The target is a TetR family transcriptional regulator from Alkalicoccus, or possibly one domain of it.

Target sequence: MSSTYNRLLQVSLRQFSLYGYDGASLSSIAEEAGIKKASIYNHFNNKDSLFLEVVHKVYKDYLHMLKKALPQAEKNGLPDLLDSVASYLTNEENGKFYLHFVLFPPPHLEKDVRRKFMTFEEDCNLLLRPLFQQKIDNKEIPVQPLEPLLDAFYGLLDSWSVQTLYYDTEELKRKRRASWKFFWKGIGGRLND

Starting minibinder sequence: PLSPKAQYYEDLVSDFRRLLRKAREDDDEDLSDEERRWPVAFAQRALDKAEAQFAAALEEDAR

Every structure and effect described here is a prediction, and none rests on a binding measurement.

## Round 1: D15H

What happens when D15, in the binder's first helix, becomes histidine?

The change is predicted to impair binding greatly. D15 forms a salt bridge with the target's R129, whereas histidine, larger and mostly uncharged, hydrogen-bonds to R129 and rests against it and L126. Elsewhere, the binder's K49 gains a salt bridge with D137, but Y8 loses its hydrogen bond to the Q144 backbone, F16 leaves R129 and L19 leaves P130. These losses along the helix suggest that the ring disturbs how it sits on the target. The starting design remains the running best.

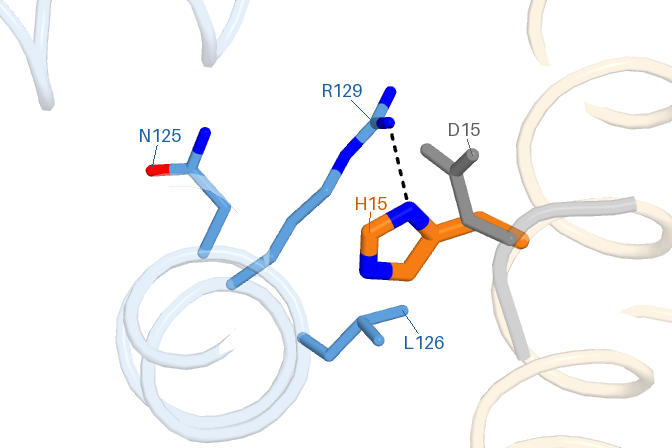
D15H beside target residues N125, L126 and R129, with the old side chain in gray, the new one in orange and the target's residues in blue. Dashes in these pictures mark polar contacts in a single prediction; the text follows the consensus of the predictions, so the two can differ.

## Round 2: Y8V

How does the design fare with valine in place of Y8, near the start of the first helix?

Y8V is computed to be strongly unfavorable and is dropped. Tyrosine lies against the target's Q133 and hydrogen-bonds both to that residue and to the backbone of Q144. With valine, the binder cannot be placed on the target with confidence, so there are no new contacts to compare. A short side chain without a polar tip probably cannot do the tyrosine's job.

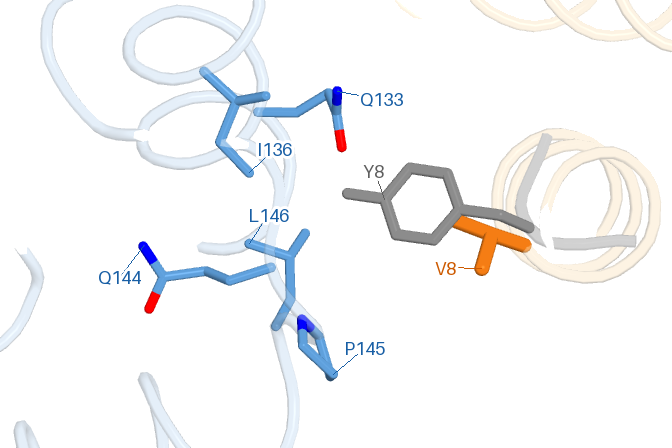
Y8V with target residues Q133, I136, Q144, P145 and L146.

## Round 3: D15F

What does phenylalanine do at binder position 15?

It is predicted to impair binding severely, and the starting design stays. Phenylalanine cannot reproduce the aspartate's salt bridge with the target's R129, and the model yields no reliable arrangement of the complex. As with histidine, a bulky ring may be too much for this spot, though these rounds cannot separate added size from lost charge.

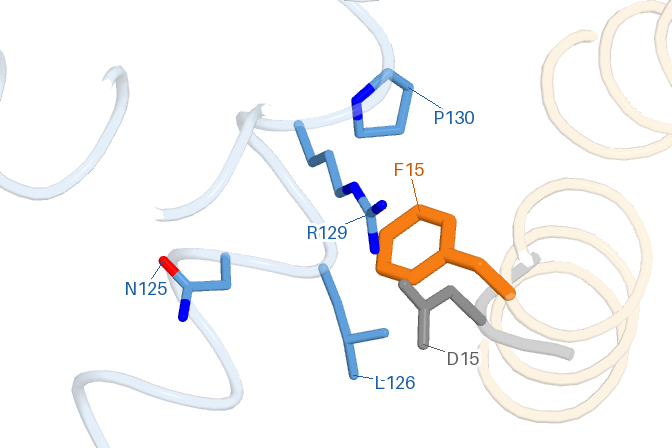
D15F with target residues N125, L126, R129 and P130.

## Round 4: F42Y

What follows when F42, in the binder's second helix, becomes tyrosine?

The change is computed to be favorable, and this design becomes the running best. Phenylalanine sits against the target's E74 and P130. Tyrosine keeps those contacts, adds L70 and hydrogen-bonds to the backbone at L127 and L131. The likely benefit is that its hydroxyl finds polar partners while the ring stays in place.

Nearby, the binder's L19 now meets L127 and A46 meets P130, while E35 loses touch with K68 and W38 with E74. The following rounds all carry Y42.

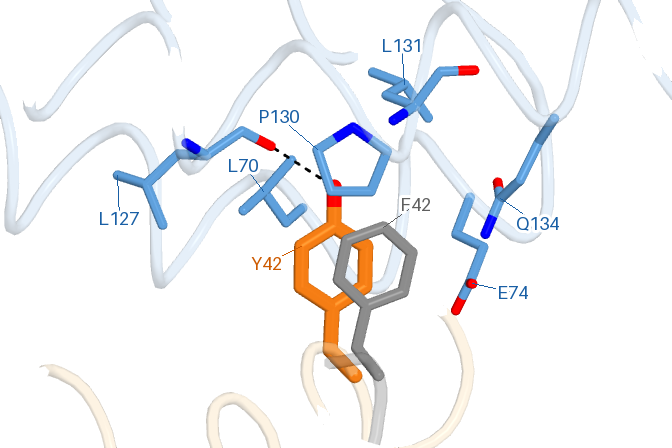
F42Y among target residues L70, E74, L127, P130, L131 and Q134.

## Round 5: L12N

How does asparagine compare with leucine at position 12 of the first helix?

Predicted binding is about the same, so L12 stays. Leucine leans on the target's Q133, and asparagine hydrogen-bonds to it instead. Glutamine offers both a short carbon chain and a polar amide, which may explain why either kind of partner serves.

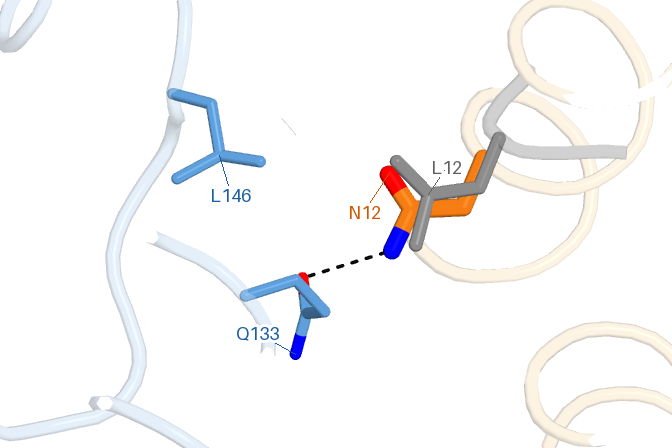
L12N with target residues Q133 and L146.

## Round 6: D15H

With Y42 in place, what is the effect of histidine at binder position 15?

D15H is again computed to be highly unfavorable and is discarded. In the running best, D15 both touches the target's R129 and forms a salt bridge with it. Histidine lies against L126 and R129, this time without a hydrogen bond. The similar outcome in both backgrounds points to a poor local fit that Y42 does not offset.

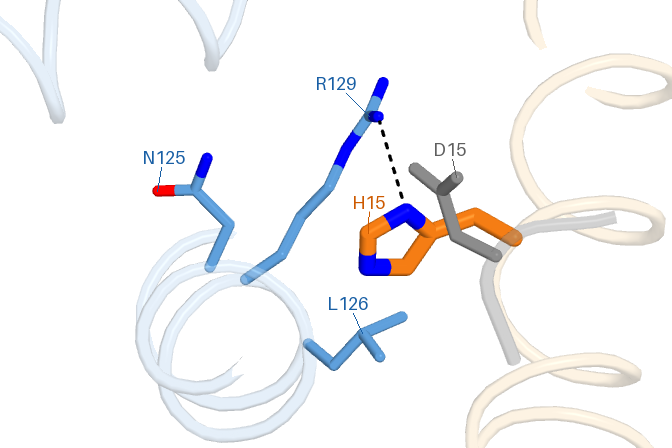
D15H in the Y42 design, with target residues N125, L126 and R129.

## Round 7: Y8I

What comes of replacing the binder's Y8 with isoleucine?

This change is predicted to impair binding, so the running best keeps its tyrosine. Y8 packs against the target's Q133 and hydrogen-bonds to it, while isoleucine makes no lasting contact with the target. The binder's E35 and W38 regain their contacts with K68 and E74, but evidently that does not compensate. Together with valine, this suggests that position 8 needs the reach or the hydrogen bonding of tyrosine, and that being hydrophobic is not enough.

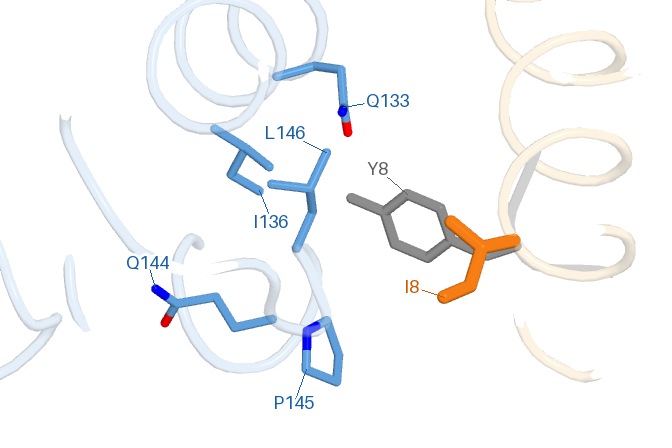
Y8I with target residues Q133, I136, Q144, P145 and L146.

## Round 8: D11E

What happens if D11, in the first helix, is lengthened to glutamate?

The change is computed to be roughly neutral and is not kept. Neither side chain holds a steady contact with the target. The charge is the same and the extra carbon reaches no partner, so little would be expected to shift.

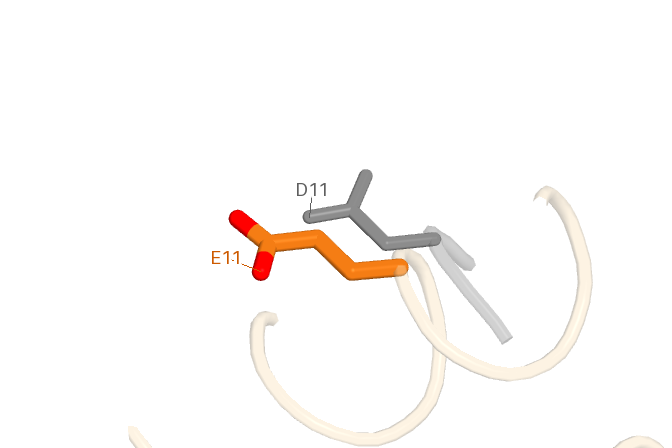
D11E, with no target residue close enough to be drawn.

## Round 9: D15E

How does the same swap, aspartate to glutamate, play out at binder position 15?

Here it is predicted to impair binding, and D15 is retained. Glutamate still touches the target's R129, but the salt bridge is gone even though the negative charge remains. The binder's W38 regains contact with E74. The longer side chain probably fits this space less well, so matching the charge does not make it an equivalent.

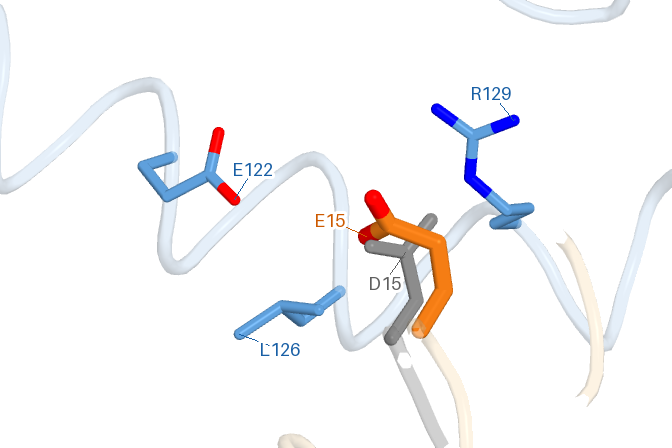
D15E with target residues E122, L126 and R129.

## Round 10: F16S

What is the result of putting serine in place of F16 in the first helix?

F16S is computed to be unfavorable and is set aside. The phenylalanine ring covers the target's R129 and P130, whereas serine has no persistent contact. Proline's ring and arginine's long side chain both make good surfaces for an aromatic group, and the small, polar serine presumably leaves them uncovered.

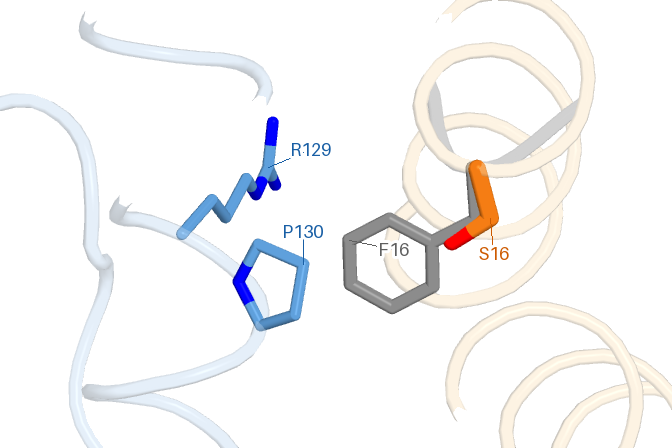
F16S with target residues R129 and P130.

## Round 11: P39L

What does leucine do in place of P39, in the second helix?

It is predicted to improve binding, and the design with both Y42 and L39 becomes the running best. Proline makes no steady contact with the target, but leucine packs against K67, whose long carbon chain suits a nonpolar neighbor. The binder's loop also engages more closely: D28 gains packing against H64 and a salt bridge with K67, and L31 now touches K67.

The gain may come from the new packing, from the loop contacts or from removing a proline from a helix. This one change cannot tell them apart.

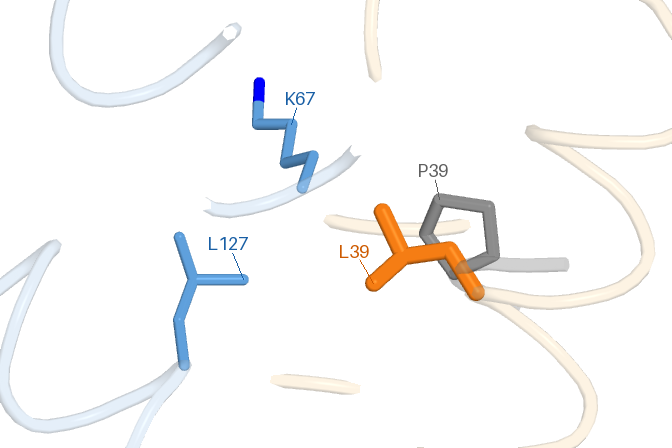
P39L with target residues K67 and L127.

## Round 12: D15A

How does the running best respond to alanine at position 15?

D15A is computed to make little difference, and D15 stays. The aspartate touches the target's R129 and forms a salt bridge with it, but also sits near the negatively charged E122. Alanine only grazes L126 and R129.

The salt bridge is therefore dispensable in this background, perhaps because removing it also relieves repulsion from E122. Size offers the simplest reading of all the variants here: alanine and aspartate fit, glutamate fits less well, and the rings of histidine and phenylalanine fit worst. That reading is tentative, since the larger residues were tried in earlier designs.

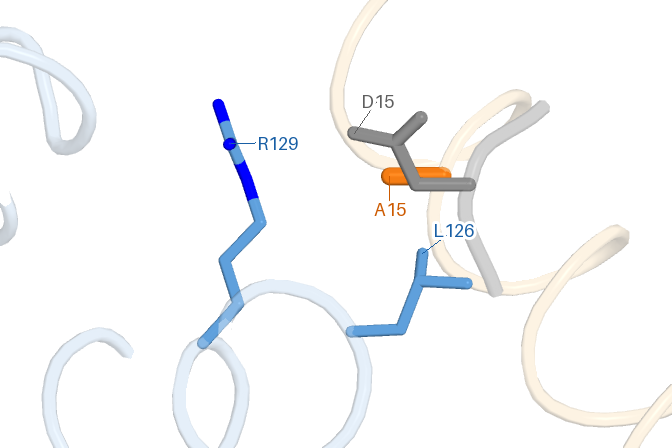
D15A with target residues L126 and R129.

## Round 13: K49E

What is the effect of reversing the charge of K49, in the second helix?

Predicted binding hardly moves, and the running best is unchanged. Lysine rests against the target's D137. Glutamate puts a negative charge beside that aspartate, and the binder's Q53 loses its hydrogen bond to it. These contacts alone would suggest a penalty, so they do not explain the result; this end of the interface may simply contribute little.

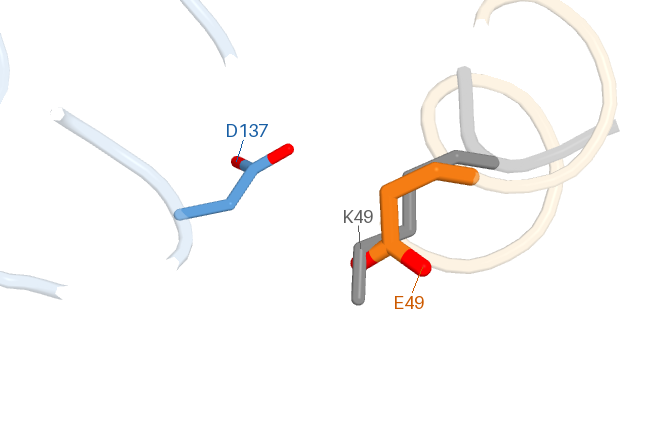
K49E with target residue D137.

## Round 14: D11E

With L39 now present, what does glutamate do at binder position 11?

Once more the change is computed to be neither favorable nor unfavorable to any clear degree, so D11 remains. As before, neither acid stays in contact with the target, consistent with a position outside the interface.

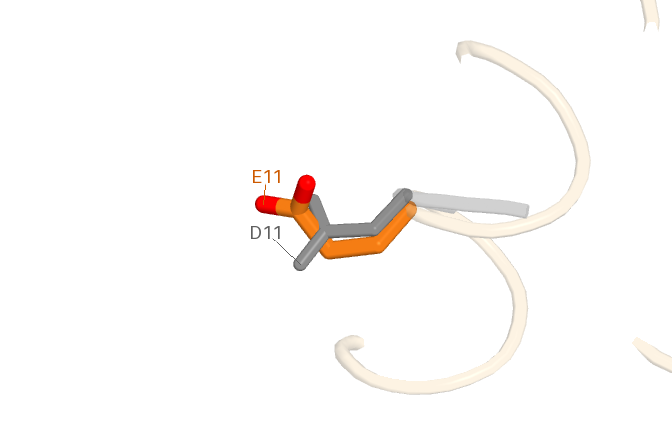
D11E in the design with L39 and Y42, with no target residue near enough to be shown.

## Round 15: L31E

What happens when L31, in the loop between the binder's helices, becomes glutamate?

L31E is predicted to leave binding about where it was and is not carried forward. Leucine lies against the target's H64 and K67, which glutamate only brushes. The binder's D26 loses its salt bridge with K67, D28 its packing against H64, and D30 comes near the like-charged D61. Meanwhile, L39 takes over from L19 in touching L127. So much rearrangement with so little effect suggests that the loop's contacts are adaptable.

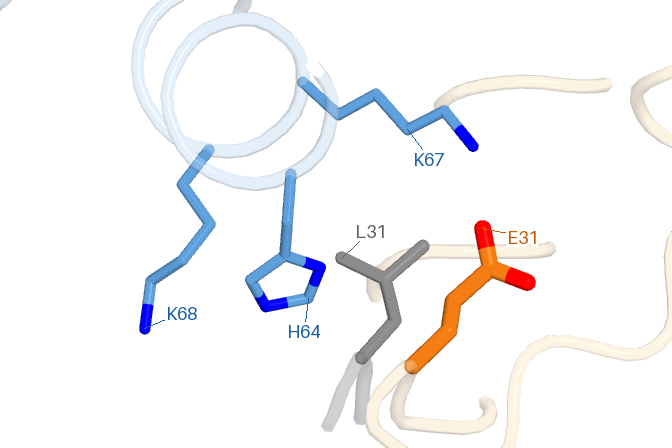
L31E with target residues H64, K67 and K68.

## Round 16: L31F

How does phenylalanine fare at the same loop position?

It is computed to be about neutral, and L31 stays. The ring keeps leucine's contacts with the target's H64 and K67 and extends to K68. The binder's E35 also gains packing against K68, but D28 loses its salt bridge with K67. These shifts may cancel, although the similar result with glutamate suggests that this position is simply tolerant.

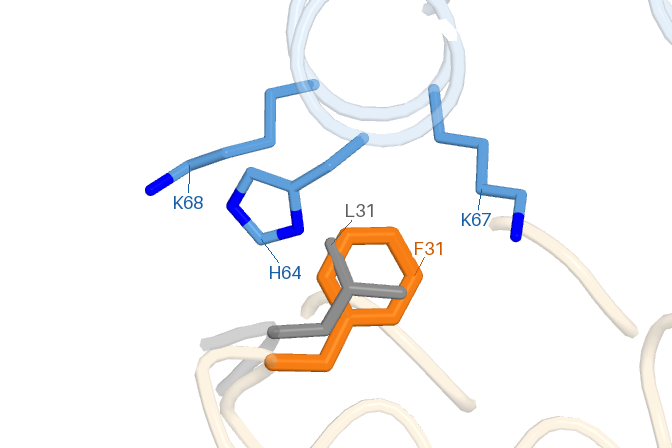
L31F with target residues H64, K67 and K68.

## The final design

The best design overall carries F42Y and P39L. It is predicted to bind far better than the start, and its interface is modelled with confidence.

Final sequence: PLSPKAQYYEDLVSDFRRLLRKAREDDDEDLSDEERRWLVAYAQRALDKAEAQFAAALEEDAR

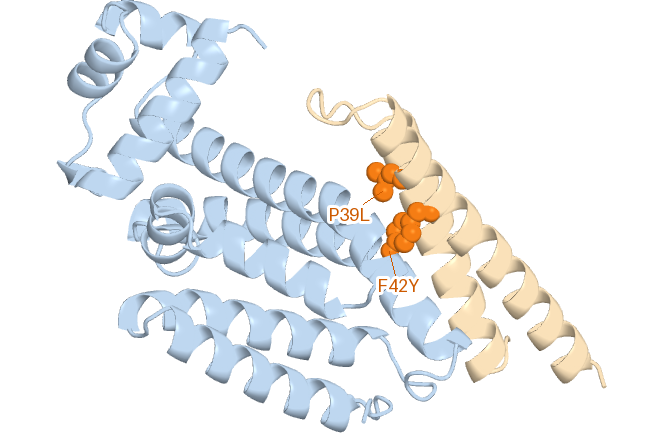
The whole final complex, with the target in pale blue, the binder in pale orange and the changed side chains, L39 and Y42, as orange spheres.

## What this target wants from a binder

The predictions favor aromatic side chains at three binder positions: tyrosine at 8 against the target's Q133, phenylalanine at 16 over R129 and P130, and tyrosine at 42, packing among L70, E74 and P130 and hydrogen-bonding to the backbone at L127 and L131. They also favor leucine over proline at 39, beside K67, and a small residue at 15, where aspartate and alanine both serve.

The binder's L19 and W38 add further packing, and R18, K22, D26, D28, E35 and R45 form salt bridges with E122, D123, K67, K68 and E74, though none of these binder residues was varied. Positions 11, 12, 31 and 49 tolerate the substitutions tried. The predictions argue against valine or isoleucine at 8, serine at 16, and glutamate or, above all, a bulky ring at 15.